# Mutating an antibody Fv against a bacterial DUF86 protein

The target is a DUF86 domain-containing protein from bacteria.

Target sequence: MEIWQKLTRLEENIKILYEIKEELDILDIRKEWEIRYGLFESIQIVIDISCKVVSKFNLGQPKNYRECIETLITHKILDRVLGEKLVRMVGLRNILINEYCEINTDKLTGFLNNLDDFKKFIEAVKEI

Starting Fv, numbered sequentially along each chain: VH: EVQLVQSGAEVKKPGSSVKVSCKASGGTFRNYFYSWVRQAPGQGLEWMGVIYPLRGVTNYAQKFQGRVTITADESTSTAYMELSSLRSEDTAVYYCARMQPPGNPGSLGTYWGQGTLVTVSS VL: NFMLTQPHSVSESPGKTVTISCTRSSGSIGKLFIQWYQQRPGSAPTTVIYDDDKRPSGVPDRFSGSIDSSSNSASLTISGLKTEDEADYYCQSFLIIRLRVVFGGGTKLTVL

The two are predicted to dock like this:
């Protein structure tokens, strides 16, 4: 999947997640599934794009997903504040897959307050 | 050790073309960016374009778009710059420069060739 | 698109300190990595600073580079000025994704 296709999907996911955020008072298990998968896929797209840029331009040899994002900070593609927030989202992605019982609905919906970070990532990538 | 060795000086007529070579040693040729930069007598450095052999992509300064062609031959570790439709104002020293992605661990900055004087006169 | 602007010339006495500026016309200087080149008459340029503030092996530590976000500029500082420092100095940035190189106009350093 080309970087443009991944960006389009990320934009669509962000739009859906914003819509869910505006309807939090009507939270049910289906909306919880939408939030969990929407966040997971959005974080995965950030990782995939980050690793692809590092490889495409020979910016380093990251050993894991976190290092792909950190490499973009080092090369000034992402500013440090945004990049560190996105690195923390790699941790959330791992929890969403491996430890579903570790996240309650309040914590999960709290992450909907950070959707602007995905928008900032899209803008940074479009500018490279 | 990194070295960029350029082809020798040339004297050209207006309307002709020139092709300057830049043979690189040290490191894996395709992993670096090769820029061409010229300097007219008494003037500053003027960027002409760059090639990234690993991805096979080039970009040219707008001033030279349509007259410059930058190529690379991986088998000989050589970059080339060809400038067509030469004019007297193209008289300059032409440099090649090897660059790494800025901020890379172990980067040592830019390496420059010795320069190639191209004189365009009738 | 942006320009890097340098003073045309600077001069200073031996033993003193000189600073050469490199100002970005639009966008933040902090998003760039700045290289500095020294060019003596009749010679190819050589790198004195890369990646804002790093010196290649063999470059004296009296050469230093810095970034100033408030003035949106990079600076090359040469302390303990010597007559052999008389040269032209260029700042430069390389935008790797855009495959674009930007040079400053150059600064003639005279050591009186």
């Amino acid at each position: 999947m080309e970087i443009w296709q991944k960006l389009t999907r990320l934009e669509e996911n962000i739009k859906i997640l914003y819509e869910i955020k505006e309807e939090l008072d009507i939270l049910d298990i289906r909306k919880e599934w939408e939030i969990r998968y929407g966040l997971f896929e959005s974080i995965q797209i950030v990782i995939d794009i980050s690793c692809k840029v590092v490889s495409k331009f020979n910016l380093g040899q990251p050993k894991n997903y976190r290092e792909c994002i950190e490499t973009l900070i080092t090369h000034k593609i992402l500013d440090r504040v945004l990049g560190e927030k996105l690195v923390r989202m790699v941790g959330l992605r791992n929890i969403l897959i491996n430890e579903y019982c570790e996240i309650n609905t309040d914590k999960l919906t709290g992450f909907l307050n950070n959707l602007d970070d995905f928008k900032k990532f899209i803008e940074a990538v479009k500018e490279i | 050790e990194v070295q960029l060795v350029q082809s020798g000086a040339e004297v050209k007529k207006p309307g002709s073309s020139v092709k300057v070579s830049c043979k690189a040693s040290g490191g894996t040729f395709r992993n670096y960016f090769y820029s061409w930069v010229r300097q007219a007598p008494g003037q500053g450095l003027e960027w002409m374009g760059v090639i990234y052999p690993l991805r096979g992509v080039t970009n040219y300064a707008q001033k030279f778009q349509g007259r410059v062609t930058i190529t690379a031959d991986e088998s000989t570790s050589t970059a080339y710059m060809e400038l067509s439709s030469l004019r007297s104002e193209d008289t300059a020293v032409y440099y090649c420069a090897r660059m790494q992605p800025p901020g890379n661990p172990g980067s040592l900055g830019t390496y420059w060739g010795q320069g190639t004087l191209v004189t365009v006169s009738s | 698109n942006f320009m890097l602007t340098q003073p045309h010339s600077v001069s200073e006495s031996p033993g003193k300190t000189v600073t050469i500026s490199c100002t970005r016309s639009s966008g933040s200087i902090g998003k760039l990595f700045i290289q500095w080149y020294q060019q003596r008459p009749g010679s190819a340029p050589t790198t004195v600073i890369y990646d804002d503030d790093k010196r290649p092996s063999g470059v004296p530590d009296r050469f230093s580079g810095s970034i100033d976000s408030s003035s949106n500029s990079a600076s090359l500082t040469i302390s303990g000025l010597k007559t052999e420092d008389e040269a032209d100095y260029y700042c430069q940035s390389f935008l790797i994704i855009r495959l674009r190189v930007v040079f400053g106009g150059g600064t003639k350093l005279t050591v009186l």

Every structure and binding outcome here is a computer prediction based on a model's assessment of the interface, and none has been measured.

## 1. What does VL Gly30Ala do?

Predicted binding is essentially unchanged. This CDR-L1 glycine hydrogen bonds to target Lys76 through its backbone, which alanine does as well. VH Arg55 also gains a hydrogen bond to the backbone of target Ser55, with no net benefit. The starting design remains the parent sequence, the running best on which each trial builds.

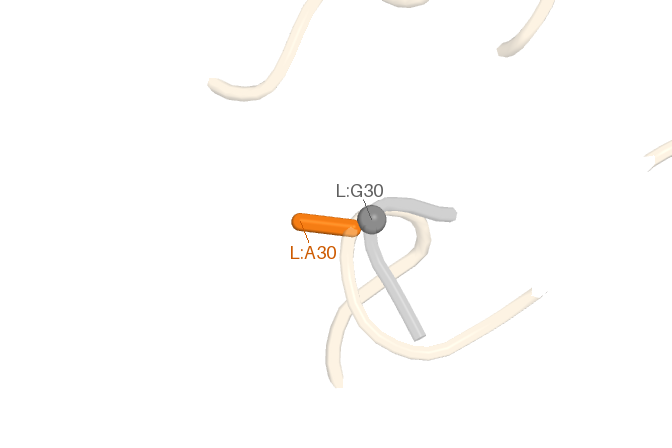
VL Gly30Ala, with no target residue near enough to draw; close-ups show the old side chain in gray, the new one in orange and target residues in blue. Each close-up shows one of several predicted models, with close polar atoms joined by dashes; the description keeps to bonds found in a majority of the models.

## 2. How does VL Ile97Ser fare?

It is predicted to bind worse. The CDR-L3 isoleucine rests against target Phe57 and Ile128, whereas the serine variant cannot be placed reliably. A small polar side chain is probably a poor partner for these hydrophobic residues, and isoleucine stays.

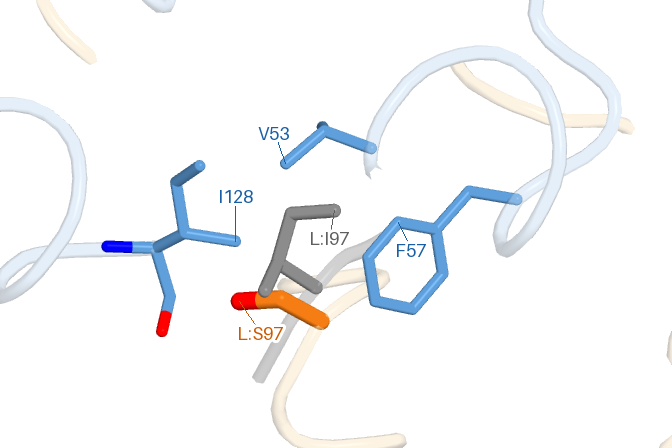
VL Ile97Ser with target Val53, Phe57 and Ile128.

## 3. What about VL Arg98His?

The calculation disfavors it, so it is dropped. Arginine reaches from CDR-L3 to hydrogen bond with the backbone of target Glu127. Histidine is shorter and usually uncharged, so it may be unable to do the same, though its modelled position is too uncertain to tell.

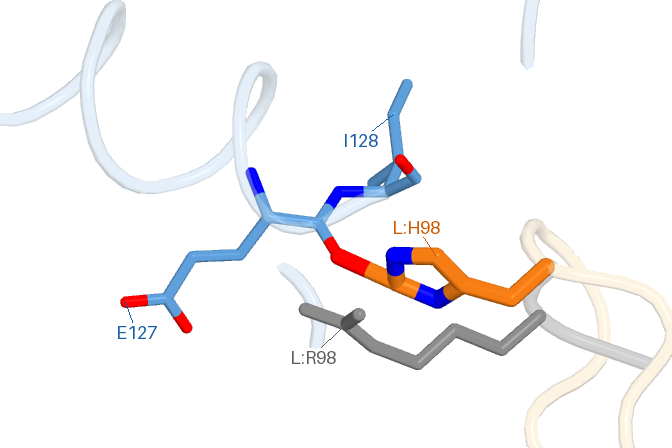
VL Arg98His with target Glu127 and Ile128.

## 4. What happens with VH Asn104Val/VL Gly30Trp?

The pair is predicted to diminish binding and is set aside. In the parent sequence, Asn104 in CDR-H3 hydrogen bonds to the target's His75 and Asn58 backbone and lies against Leu59 and His75. VL Gly30 makes its backbone bond to target Lys76.

Valine's side chain cannot form hydrogen bonds, and tryptophan adds considerable bulk. Either could be responsible, and there is no dependable structure of the variant to consult.

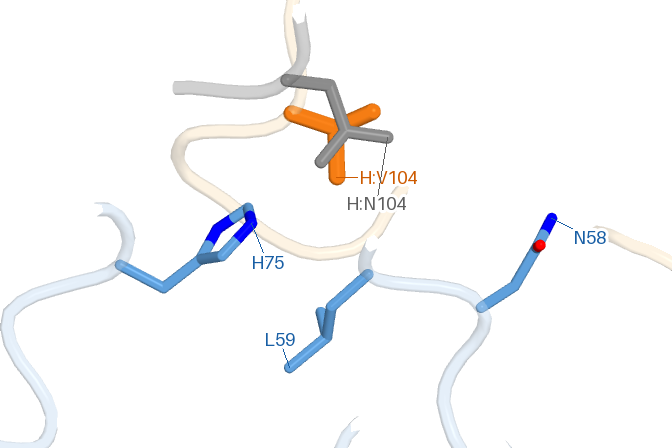
VH Asn104Val with target Asn58, Leu59 and His75.

## 5. How does VL Phe33Trp/Ile97Leu compare?

This variant is predicted to bind worse, and the parent sequence stands. Phe33 in CDR-L1 sits against target His75 and Lys76, while VL Ile97 meets target Phe57 and Ile128. Both mutations preserve the general chemistry, which suggests that size or shape matters at one site or both. The new contacts cannot be modelled with confidence.

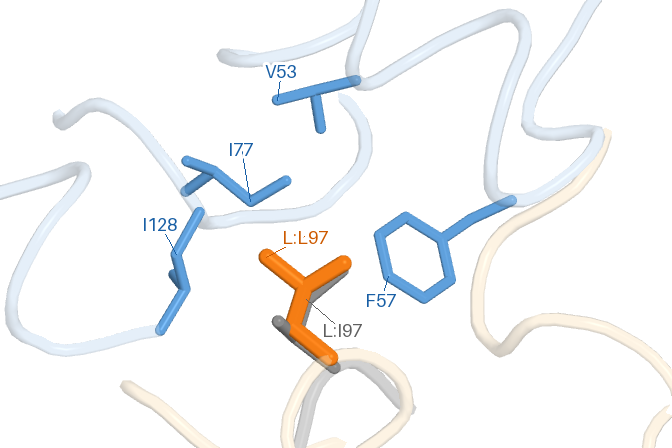
VL Ile97Leu with target Val53, Phe57, Ile77 and Ile128.

## 6. What is the effect of VH Gly103Glu?

Glutamate is disfavored by the calculation and is not kept. This CDR-H3 glycine only grazes target Thr74 and His75, and the variant has no reliable placement, so contacts do not explain the result. The loop may need glycine's flexibility or small size.

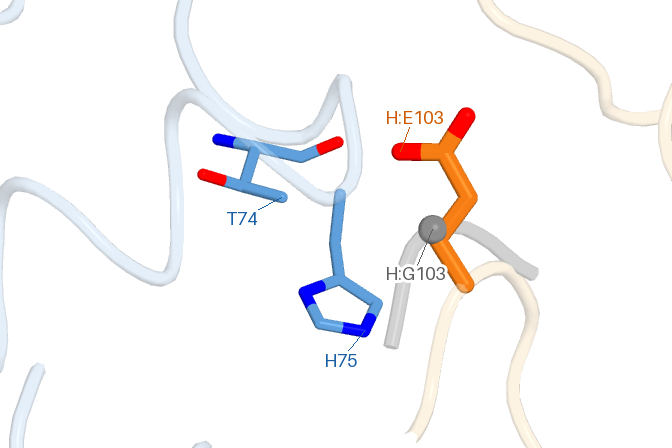
VH Gly103Glu with target Thr74 and His75.

## 7. What does VH Tyr52Leu change?

It is predicted to bind far better and becomes the parent sequence. Tyrosine in CDR-H2 only skims target Lys56, Phe57 and Asn58, whereas leucine settles against Phe57. A compact aliphatic side chain seems to fit this aromatic ring better than a large one with a polar tip.

The surrounding interface shifts too. VH Phe33 now contacts target Phe57, while target Asn58 gains packing from VH Leu54 and a hydrogen bond from the VH Asn31 backbone. In exchange, VH Asn104 loses its bond to target Asn58 and its packing with Leu59, and VL Arg98 lets go of the target's Glu127 backbone. The gain may reflect this whole rearrangement.

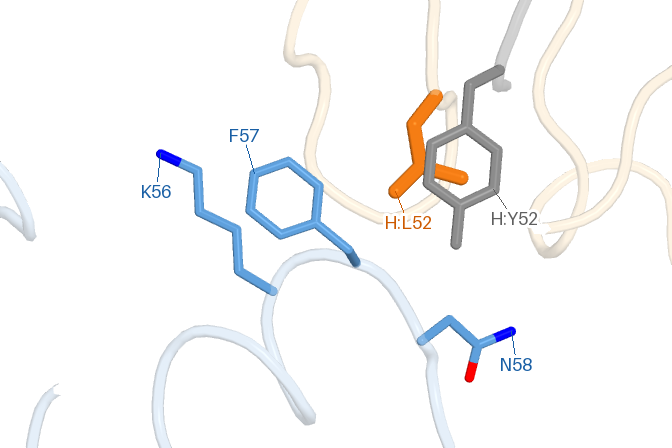
VH Tyr52Leu with target Lys56, Phe57 and Asn58.

## 8. How does VH Asn104Ser fare?

The calculation favors it, and serine is carried forward. By now the asparagine only brushes target Leu59 and His75, and serine has just a faint contact with His75, so the contacts offer no clear explanation. A smaller polar residue may simply suit the loop in its new setting.

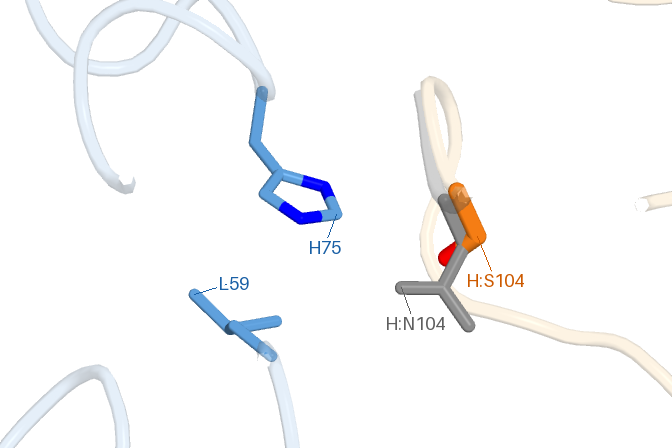
VH Asn104Ser with target Leu59 and His75.

## 9. What about VH Gly103Lys?

Lysine is predicted to diminish binding sharply, so glycine stays. The glycine lies at the fringe of target Thr74 and His75, and the model cannot settle on a position for the variant. With both charges now disfavored here, bulk or lost backbone freedom is a likelier cause than the sign of the charge.

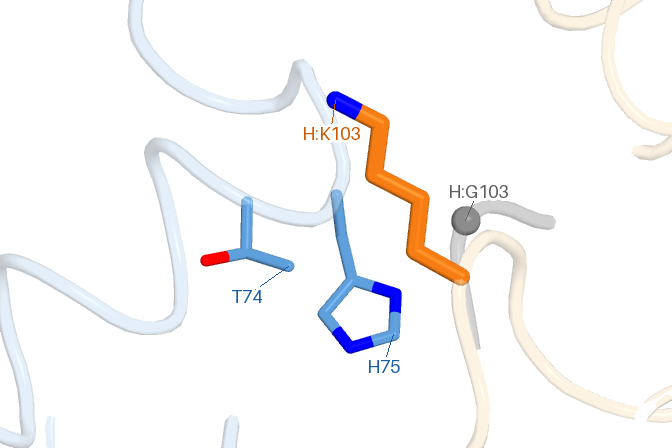
VH Gly103Lys, overlaid on the earlier design's pose, with target Thr74 and His75.

## 10. What comes of VH Pro102Ser/VL Lys31Arg?

Together they are predicted to bind worse, and neither is kept. In CDR-L1, arginine retains lysine's salt bridge to target Glu127. It adds hydrogen bonds to the target backbone at Lys76, Ile77 and Ala124, plus packing against Ala124 and Ile128.

In CDR-H3, however, serine loses proline's backbone hydrogen bond to target His75. The backbone bonds from VL Gly30 to target Lys76 and from VL Ile97 to target Ile128 also disappear. These losses may outweigh the new contacts, although the trial cannot separate the two mutations.

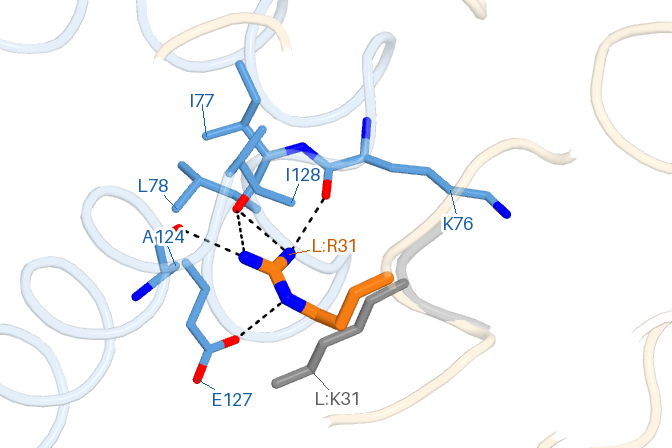
VL Lys31Arg with target Lys76, Ile77, Leu78, Ala124, Glu127 and Ile128.

## 11. What happens with VH Val57Ile/VL Leu95Val?

The pair is predicted to boost binding and joins the parent sequence. In CDR-H2, valine hardly reaches target Lys56, while the longer isoleucine lies against both Lys56 and Phe57. In CDR-L3, leucine's marginal contact with target Glu127 and Ile128 gives way to no consistent contact for valine.

VL Lys31 loses its salt bridge to target Glu127, and VL Ile97 loses its packing with target Val53 and its backbone bond to Ile128. Fuller hydrophobic contact from VH is a plausible reason for the net gain, but neither mutation is tested alone.

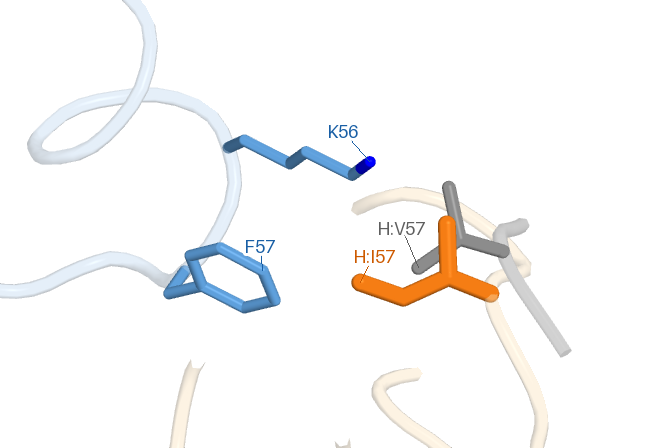
VH Val57Ile with target Lys56 and Phe57.

## 12. What does VL Phe33Ser do?

It is disfavored by the calculation and discarded. The phenyl ring covers target His75 and Lys76, whereas serine scarcely reaches Lys76. Contacts also vanish between VL Gly30 and target Lys76, VL Ile96 and target Leu59, and VH Arg55 and target Lys56. New ones elsewhere, with target His75, Val53 and Lys126, apparently do not make up for the ring.

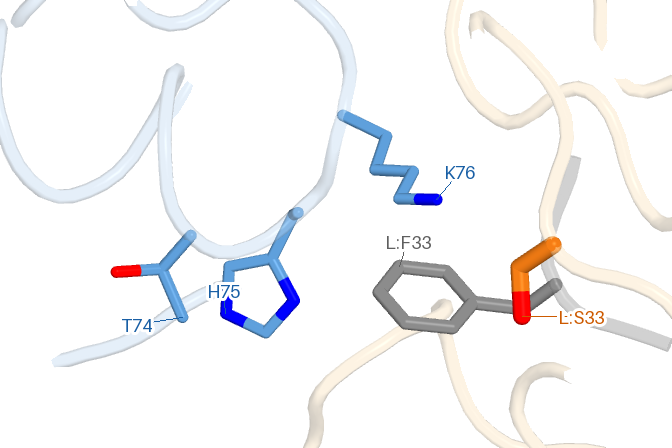
VL Phe33Ser with target Thr74, His75 and Lys76.

## 13. How does VH Pro101Tyr compare?

The variant is predicted to bind far worse, so proline remains. This CDR-H3 proline rests on target Leu59. Tyrosine keeps that contact, extends to target Asn58 and His75, and hydrogen bonds to the Phe57 backbone.

Meanwhile, VH Arg55 and Ile57 lose their packing with target Lys56, as does VL Ile96 with target His75. The large ring may win its own contacts by displacing others.

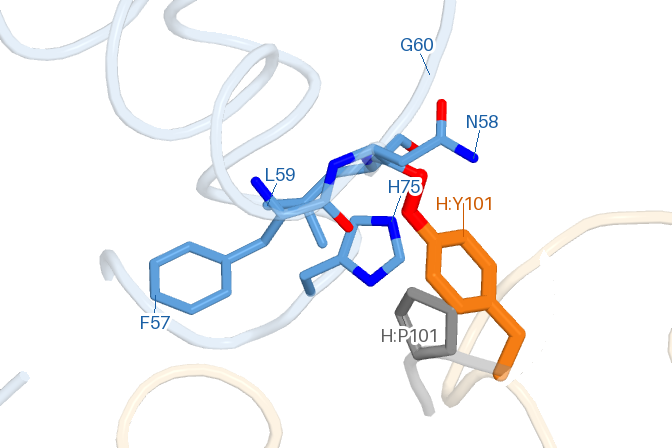
VH Pro101Tyr with target Phe57, Asn58, Leu59, Gly60 and His75.

## 14. What is the effect of VL Phe33Pro?

The calculation strongly disfavors it, and phenylalanine is retained. Like serine, proline trades the ring's packing against target His75 and Lys76 for a glancing contact with Lys76. This time both VL Gly30 and Leu32 lose their backbone bonds to that lysine, suggesting that proline also distorts CDR-L1. New hydrogen bonds from VL Arg24 and Arg98 to the target's C-terminal backbone do not appear to compensate.

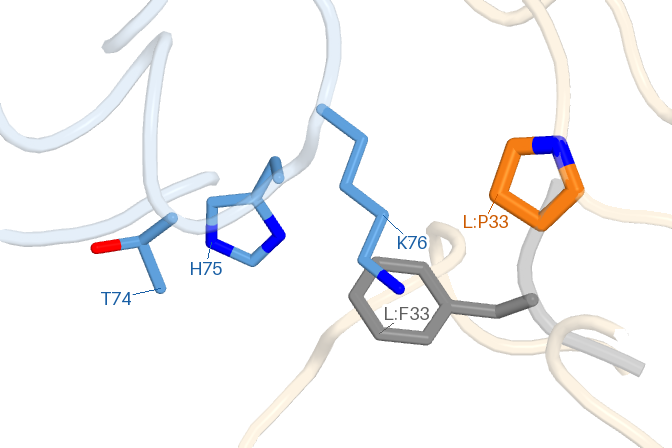
VL Phe33Pro with target Thr74, His75 and Lys76.

## 15. What comes of VH Gly103Ala/VL Lys31Asp?

This combination is predicted to diminish binding and is left behind. Before and after, VH position 103 only grazes target Thr74 and His75, and VL position 31 only grazes target Lys76, so the contacts give no explanation. The result fits a preference for glycine at 103, but the charge reversal at 31 could also be responsible.

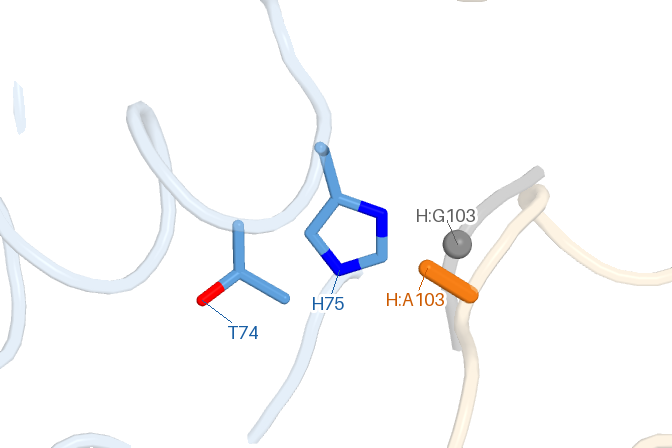
VH Gly103Ala with target Thr74 and His75.

## 16. How does VH Pro102Thr/VL Gly30Gln fare?

It is predicted to bind worse, leaving the parent sequence unchanged. Glutamine preserves glycine's backbone bond to target Lys76. Threonine loses proline's backbone bond to target His75, and VL Ile96 also loses its packing there. Serine lost the same bond in trial 10, so proline's rigidity may hold the backbone in position, though both trials include a second mutation.

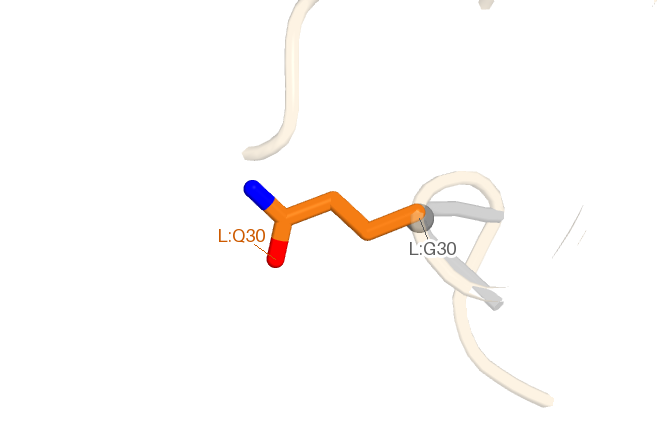
VL Gly30Gln, with no target residue near enough to draw.

## What does this target want from a binder?

The best design comes from trial 11. It carries VH Tyr52Leu/Val57Ile/Asn104Ser and VL Leu95Val, has a confidently modelled interface, and is predicted to bind far better than the start.

Final sequence: VH: EVQLVQSGAEVKKPGSSVKVSCKASGGTFRNYFYSWVRQAPGQGLEWMGVILPLRGITNYAQKFQGRVTITADESTSTAYMELSSLRSEDTAVYYCARMQPPGSPGSLGTYWGQGTLVTVSS VL: NFMLTQPHSVSESPGKTVTISCTRSSGSIGKLFIQWYQQRPGSAPTTVIYDDDKRPSGVPDRFSGSIDSSSNSASLTISGLKTEDEADYYCQSFVIIRLRVVFGGGTKLTVL

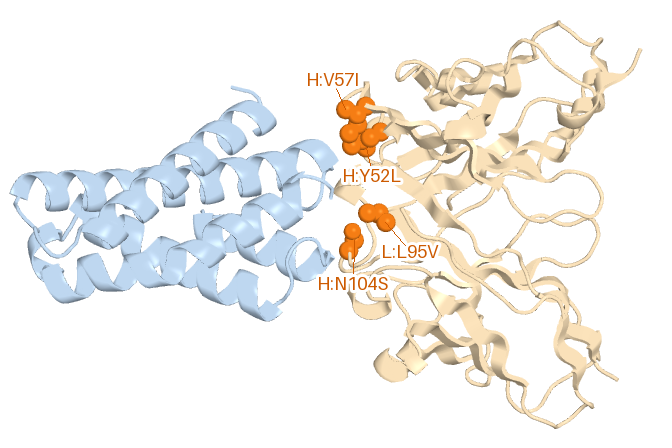
The whole final complex, with the target in pale blue, the binder in pale orange and the side chains that differ from the start as orange spheres.

The predictions favor snug hydrophobic contact around target Phe57 and Leu59. VH Phe33, Leu52 and Ile57 and VL Ile96 and Leu99 surround Phe57, while VH Pro101 and VL Ile96 meet Leu59. Leucine at VH 52 brings the largest predicted gain. Alongside this patch, VH Asn31 and Leu54 engage target Asn58, and VH Arg55 engages target Ser55 and Lys56.

At target His75 and Lys76, the calculation favors a phenyl ring at VL 33 and intact backbone hydrogen bonds from VH Pro102 and VL Gly30 and Leu32. VL Asp52 supplies a negative partner for Lys76. Near the target's C-terminus, VL Ile97 contacts Val125 and VL Arg98 contacts Glu127 and Ile128. The early trials favor keeping both the branched hydrophobic residue and the long basic one.

In CDR-H3, the predictions favor proline at 101, glycine at 103, a small serine at 104 and probably proline at 102. They argue against bulky or charged residues at VH 101 and 103, and against serine or proline at VL 33. They also disfavor the variants in which a larger side chain adds contacts while the hold on target His75 loosens.